A nanobody against a VOC domain-containing protein

The target is a VOC domain-containing protein, with this sequence: MSRIALVTLVVDDYDEAIRFYTEALGFRLVEDAPRPDGSRWVVVRPGGEGAELLLARAKGDAQRARVGDQTGGRVGFFLHTDDFARDHARMLAAGVTFLEEPRHEPYGSVAVFQDLYGNRWDLLQPAG

The starting nanobody, numbered sequentially along its chain, is: EVQLVESGGGLVQAGGSLRLSCVASGIDISNNRLAWYRQPPGNERDWVATIGVKFTLYADSVKGRFTVSRDNAKNTLYLQMNSLEPEDTATYYCWDRQQKIWGQGTLVTVSS

Predicted structure:
Amino acid sequence: MSRIALVTLVVDDYDEAIRFYTEALGFRLVEDAPRPDGSRWVVVRPGGEGAELLLARAKGDAQRARVGDQTGGRVGFFLHTDDFARDHARMLAAGVTFLEEPRHEPYGSVAVFQDLYGNRWDLLQPAG
Amino acid sequence: EVQLVESGGGLVQAGGSLRLSCVASGIDISNNRLAWYRQPPGNERDWVATIGVKFTLYADSVKGRFTVSRDNAKNTLYLQMNSLEPEDTATYYCWDRQQKIWGQGTLVTVSS
């Protein structure tokens, strides 16, 4: 049985990104280990089960261009929640930008938000 | 042309204060995510502070001493730097994350 363990998010700065994901989104810092080349192995995750995020500092102009634009403007990340109203309100209070009013669809409650770099995410409470 | 122009750098004694400005032209920055970075002599560019629409983030080394702010009417980003230390000596740059544009930099020198 295989699963995706980590998904890479390219960032401008490790500490900037750690602060946003932990303080504004409520994620946990799982690992932050220095590497010999001066980079860091930085992993954050939401409170539930699933894939974790590897925060990777952009090297050079090509990778820097991808910060905030990993999918060319499509929603690239899907954050499930067990309580949409609670998490939506918490994220708004923390200053997270939502690109729409919440929608209540047969498949669940959903709204698109942006992280600190502008990557687009769904916040989704699945129906059921 | 889209430009960011920093100003307000200079020589200051330790413990002093400076306010840096970053004036934007060719774009409206009122809803942009903006950051200050600094490059100490002979070193890599380090992140200092970020201002989003409704949030601010600070590097640990400057937290409590530096304040980032924005004046939408003047299309200008500010960095208020208090309790300056010699380690704050650097060229300071503003960065627009949406436009992916750097300013030209302004030199801050903090003497003992």

Every structure and every change in binding that we will see is predicted, and none has been measured.

We begin with T50D, in the binder's CDR2. The binder bearing it is predicted to fall far short of the parent sequence, meaning the best design so far. T50 makes a hydrogen bond to E16, on a helix of the target. Aspartate would set one negative charge against another there, which may be why no reliable bound arrangement emerges. We keep threonine.

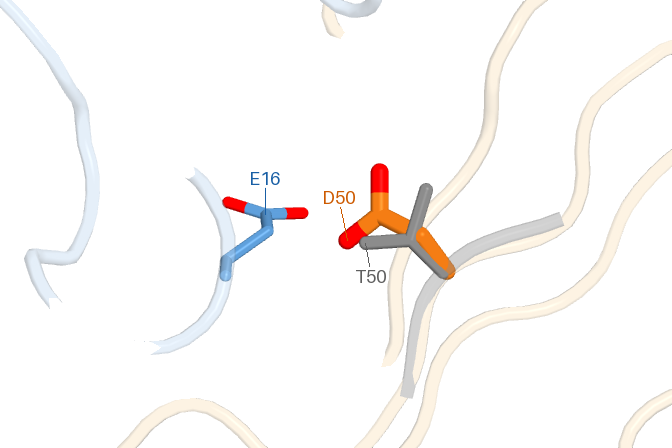
T50D beside target E16, with the variant laid onto the parent's pose; in the close-ups, the old side chain is gray, the new one orange and the target's residues blue. The close-ups each come from a single predicted structure, whose polar contacts are dashed; some don't hold up in repeat predictions, and the text doesn't count them.

The next step is L57W, also in CDR2, and as a result the predicted affinity decreases. Leucine rests against R19 and F20 on the same target helix. Tryptophan keeps both and reaches target A24 and L116, while the binder's F55 loses touch with F20. Notice that touching more residues does not guarantee a gain. The large ring may simply fit awkwardly.

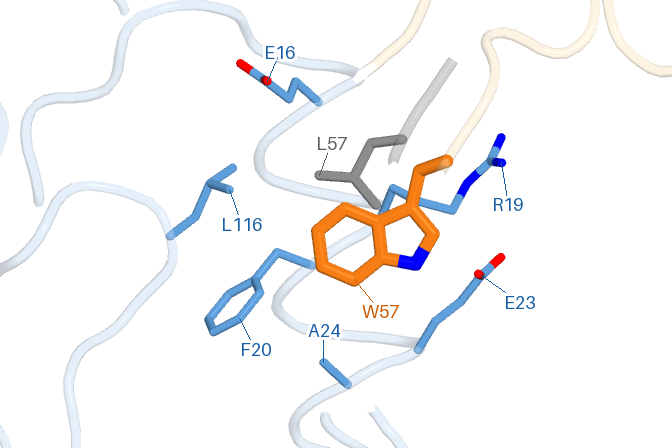
L57W among target R19, F20, A24 and L116.

Now take K54R/R97Y, in CDR2 and CDR3. The computed effect is weaker engagement of the target. K54 lies against target G95, which arginine only grazes. R97 forms salt bridges with target D12 and E16 and leans on Y117, whereas tyrosine sits against D69 in a different binding pose. Removing a positive charge from between two acids is a plausible cause, though we cannot separate the two mutations.

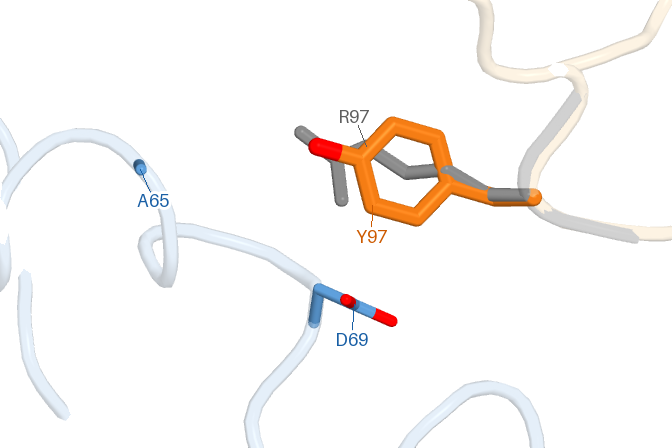
R97Y with target A65 and D69, the old binder laid onto the new pose.

With L57Y, predicted binding worsens. Where leucine touches target R19 and F20, tyrosine touches only R19, and the binder's F55 again comes away from F20. A rigid ring with a polar tip seems poorly suited to this hydrophobic patch, so the parent sequence stands.

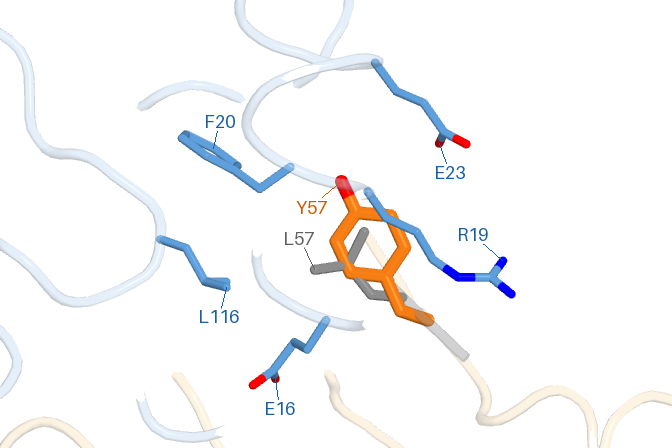
L57Y near target R19, F20 and L116.

Variant T50K/L57R, with both mutations in CDR2, is predicted to be strongly affinity-lowering. It replaces the threonine bonded to target E16 and the leucine on R19 and F20, and the model finds no convincing complex. Lysine might seem a natural partner for E16, but it may be too long for the space, and arginine at 57 would approach the target's own positive R19. Either could be responsible.

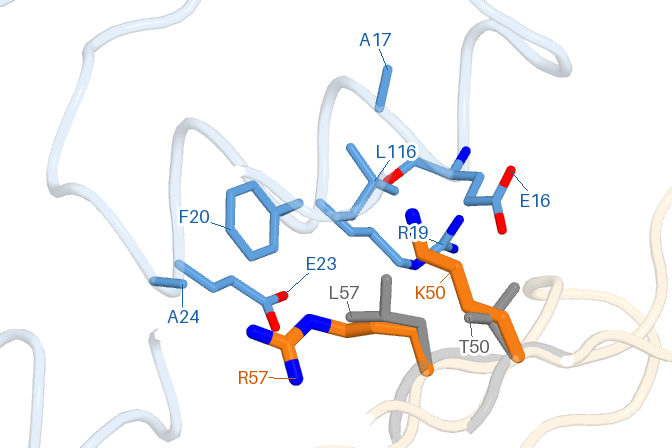
T50K/L57R near target E16, R19 and F20, with the variant laid onto the parent's pose.

The R33F/W95D variant, changed in CDR1 and CDR3, looks like a worse binder than the parent sequence in the prediction. R33 hydrogen-bonds to target Q114 and to the backbone of L116, and also packs against L116. Phenylalanine lies along Q114, L116, Y117 and G118 in an altered pose, but cannot make those bonds. The binder's W95 only brushes target D12, and aspartate there finds no lasting partner. Lost hydrogen bonds and an added acid near D12 may both contribute.

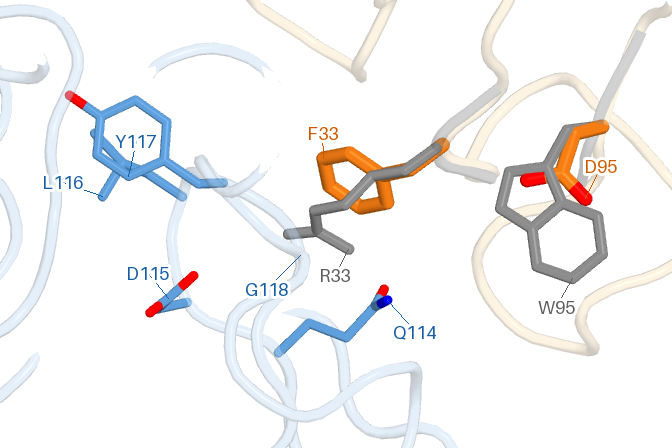
R33F/W95D with target Q114 through G118, the old binder laid onto the new pose.

The binder bearing L57M, back in CDR2, is predicted to outperform the parent sequence. Methionine keeps leucine's contacts with target R19 and F20 and adds L116, and the binder's framework residue Y37 gains a hydrogen bond to E16. The binder's K54 loses its packing on target G95, and F55 leaves F20, so that second loss alone is unlikely to explain the tryptophan and tyrosine results. I would infer that a flexible, unbranched chain settles between helix and loop more easily than a ring. L57M joins the parent sequence.

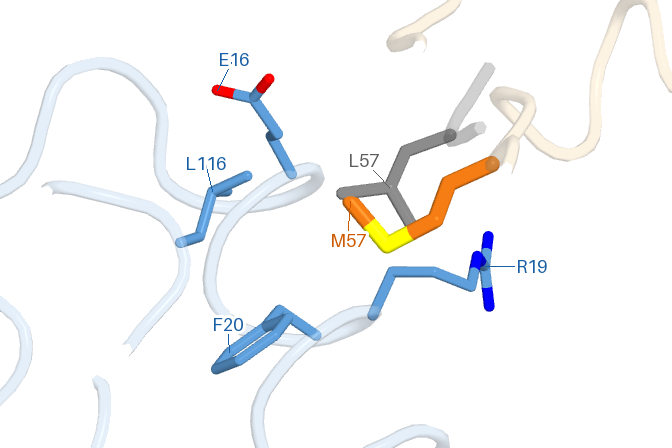
L57M among target E16, R19, F20 and L116.

Next comes R33F/F55E, in CDR1 and CDR2, and the predicted affinity decreases sharply. In the new parent sequence, R33 packs on target L116 and bonds to its backbone, while F55 covers G95 and L116. The variant has no trustworthy pose. It removes a hydrogen bond donor and puts a charge on a nonpolar surface, so both mutations are suspects.

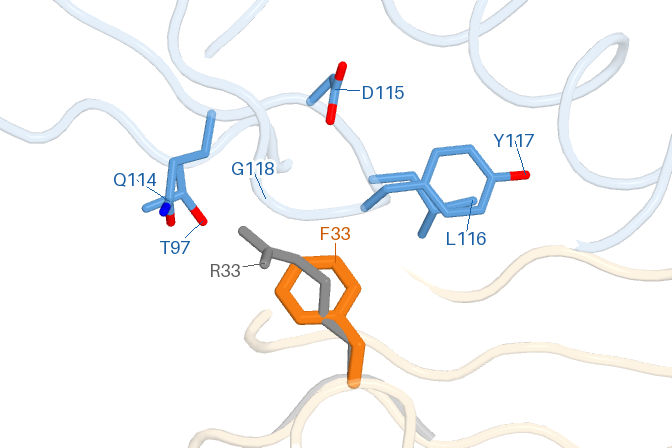
R33F near target Q114, L116 and Y117, with the variant laid onto the parent's pose.

For M57F, the computed effect on target engagement is a large reduction. Phenylalanine still touches target R19 and F20, but trades L116 for the acidic E23. The binder's K54 returns to target G95, evidently without making up the difference. Like the other aromatics at 57, this ring probably fits less well than a pliable chain, and methionine stays.

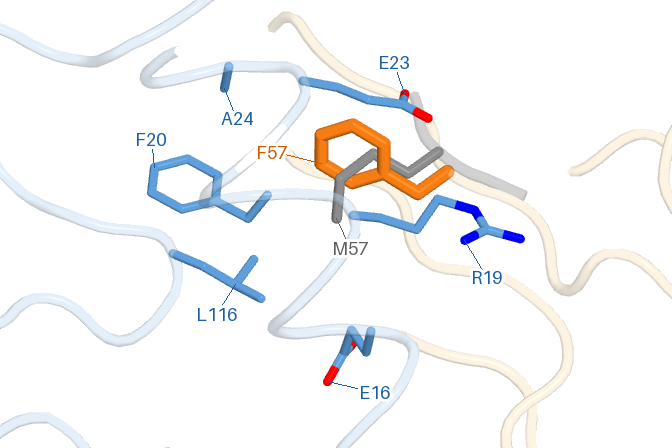
M57F among target R19, F20, E23 and L116.

With R33Y/M57L, predicted binding worsens greatly. Tyrosine at 33 still packs on target L116 but lacks arginine's bond to its backbone. Leucine at 57 keeps R19 and F20 and gives up L116. Elsewhere, the binder's K54 regains target G95, and W95 loses a hydrogen bond that it makes to D12 in the parent sequence. We already know that the model prefers methionine to leucine, so we cannot assign the whole drop to tyrosine.

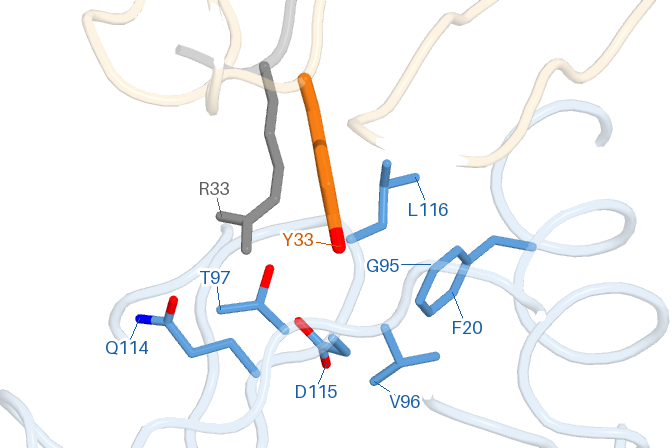
R33Y near target Q114, D115 and L116.

Variant T50L is computed to lower affinity substantially. Leucine has no hydroxyl to offer target E16, and no dependable complex is found. Because this is a single mutation with no change in charge, repulsion cannot be the whole story at position 50. Taken with aspartate and lysine, it suggests that the site needs a small, neutral hydrogen bond donor.

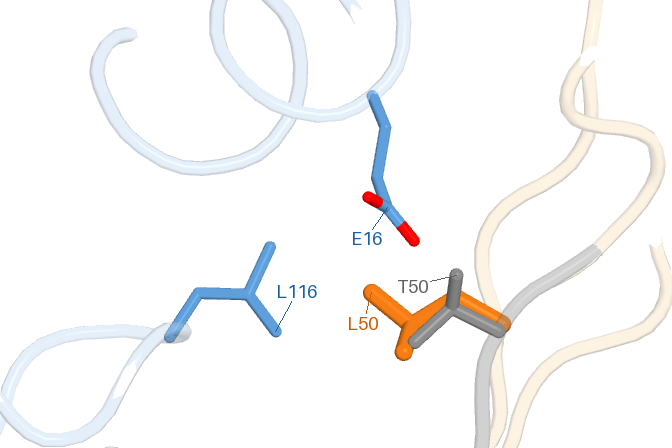
T50L with target E16 and L116.

The F55N variant looks like a far worse binder than the parent sequence in the model. The phenylalanine in CDR2 covers G95 and L116, both in loops of the target, and with asparagine the binder has no well-defined placement. Glycine has no side chain, so it leaves a surface that a flat ring can lie against. A small polar amide probably cannot replace that packing.

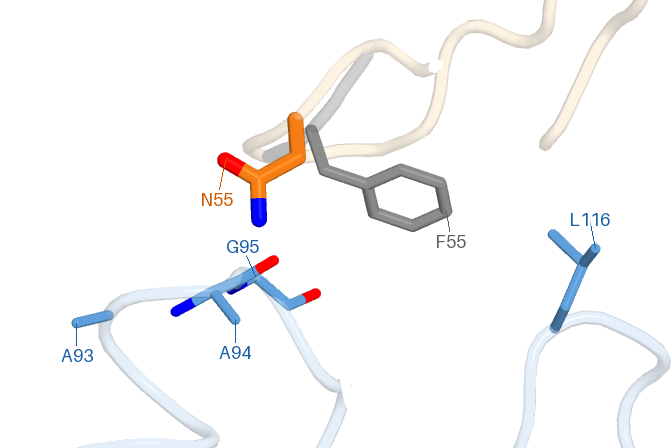
F55N near target A94, G95 and L116, with the variant laid onto the parent's pose.

The binder bearing W95S, in CDR3, is predicted to underperform the parent sequence. Tryptophan donates a hydrogen bond to target D12, while serine makes no persistent contact, presumably because it is too short. The binder's K54 picks up target G95 and K100 bonds to the backbone of A65, but these do not appear to compensate. We keep tryptophan.

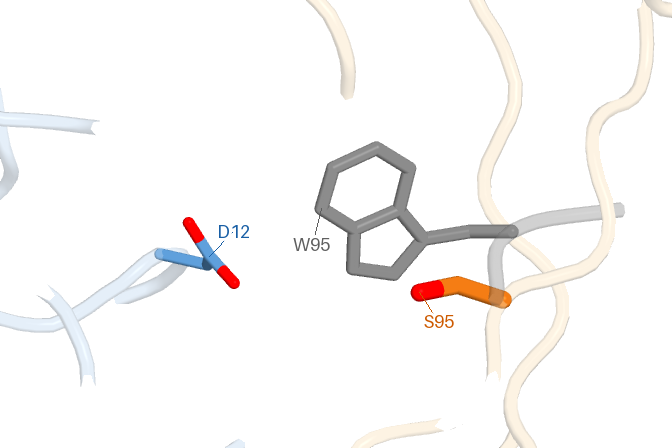
W95S beside target D12.

As a result of K54L/K100D, in CDR2 and CDR3, computed affinity decreases steeply. K54 has only a glancing contact with target G95, whereas K100 packs on A65 and hydrogen-bonds to the backbone of V67. The variant yields no credible pose. Aspartate cannot donate to a backbone carbonyl as lysine can, which makes K100D the likelier cause, but neither mutation is tested alone.

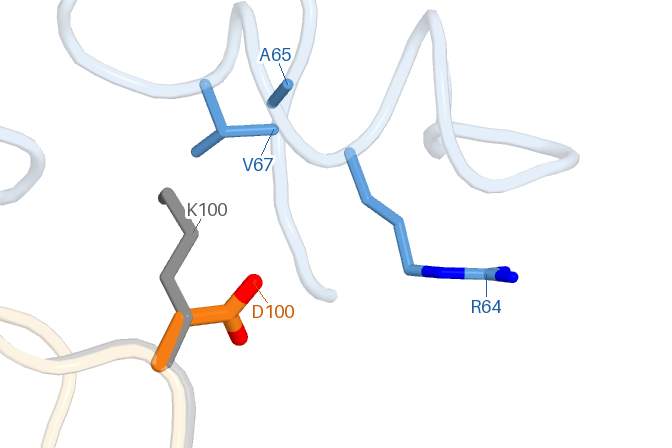
K100D near target R64, A65 and V67, with the variant laid onto the parent's pose.

Now consider Y58T/R97K, again in CDR2 and CDR3. The predicted effect is improved engagement of the target. Position 58 bonds to target R19 through its backbone, so threonine preserves that link. Lysine at 97 keeps arginine's salt bridges to D12 and E16 and its packing on L116 and Y117. The binder's K100 gains packing against target R64 and V67, while Y37 loses its bond to E16. Contacts at the mutated positions are unchanged, so they do not explain the gain or tell us which mutation earns it. Both are carried forward alongside M57.

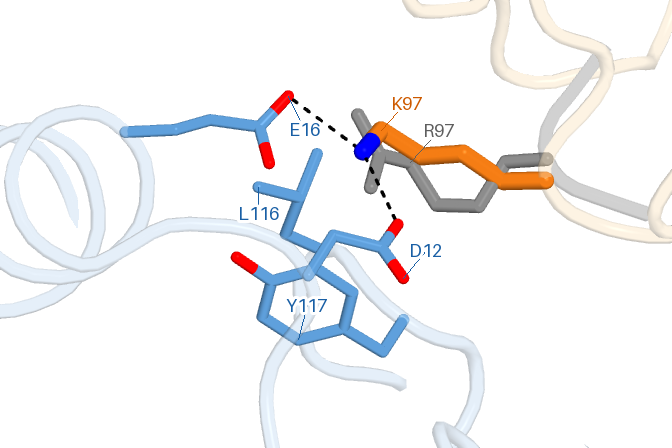
R97K among target D12, E16, L116 and Y117.

With R33F/K54R, in CDR1 and CDR2, modelled binding worsens severely. R33 again gives up its packing and backbone bond at target L116, K54 has hardly any contact with G95 to lose, and no stable placement is predicted. Every variant with an aromatic residue at 33 has fared poorly, which points to the missing backbone bond. Each also carries a second mutation, so that remains an inference.

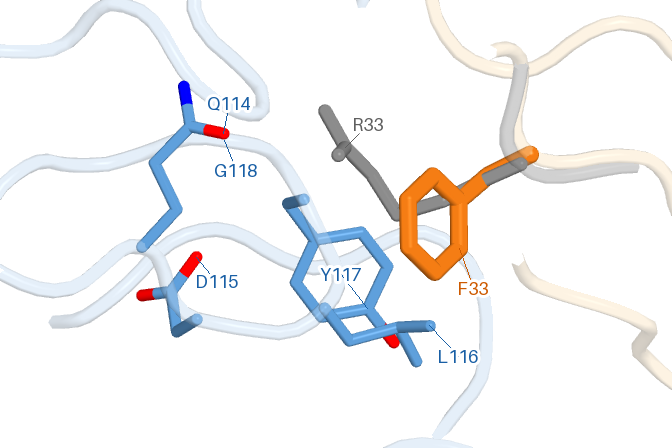
R33F near target Q114, L116 and Y117, with the variant laid onto the parent's pose.

Variant A59Y/K97R, in the same two loops as Y58T/R97K, is predicted to be markedly affinity-lowering. Alanine at 59 scarcely reaches target R19, while tyrosine presses against D15, E16 and R19. Arginine at 97 keeps D12 and Y117 and adds V67, but loses the E16 salt bridge and the packing on L116. The binder's K100 also stops packing on V67. Since arginine bridges both acids in earlier designs, the bulky tyrosine may be pushing the binder out of position, though this step does not isolate it.

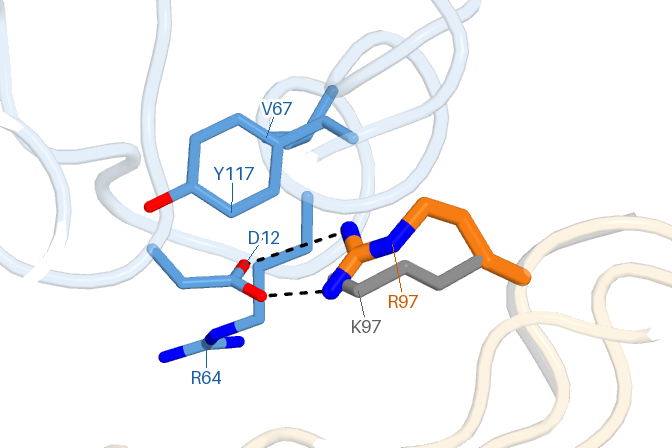
K97R with target D12, R64, V67 and Y117, the old binder laid onto the new pose.

The best design overall is therefore L57M/Y58T/R97K. It is predicted to bind far better than the starting nanobody, with a confidently modelled interface.

Its sequence is: EVQLVESGGGLVQAGGSLRLSCVASGIDISNNRLAWYRQPPGNERDWVATIGVKFTMTADSVKGRFTVSRDNAKNTLYLQMNSLEPEDTATYYCWDKQQKIWGQGTLVTVSS

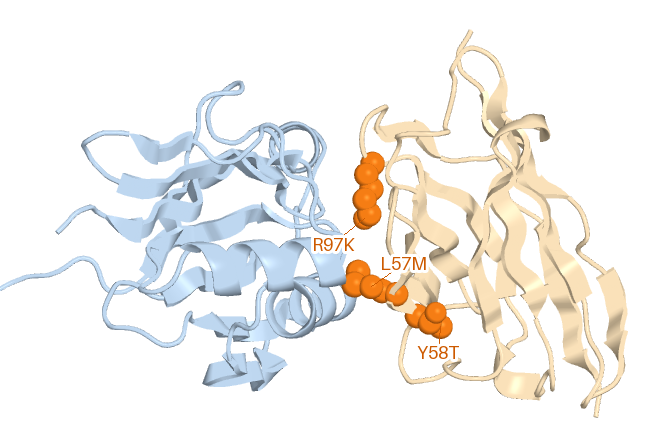
The whole final complex, with the target pale blue, the binder pale orange and the side chains of L57M/Y58T/R97K as orange spheres.

So what does this target want from a binder? At its acidic patch, the predictions favor a positive charge at binder position 97, where lysine bridges target D12 and E16. They favor hydrogen bond donors around it, with the small T50 facing E16 and the larger W95 reaching D12. The binder's framework helps too: W47 bonds to E16, Y37 rests on D13, and D60 forms a salt bridge with R19. Those framework residues are never mutated here, so their importance is untested.

On the hydrophobic patch, the predictions favor phenylalanine at binder position 55, over target G95 and L116, and flexible methionine at 57, against R19, F20 and L116. Position 58 contributes through its backbone and accommodates threonine. The binder's R33 and K100 supply long donors to the target backbone at L116 and V67, although the evidence for both comes from paired mutations.

The predictions argue against charged or bulky residues at binder position 50, polar residues at 55, aromatic rings at 57 and a short side chain at 95. More tentatively, they disfavor rings at 33, 59 and 97 and an acid at 100. Above all, they favor side chains that preserve the existing polar contacts and fit the space available, since reaching more target residues often comes with weaker predicted binding.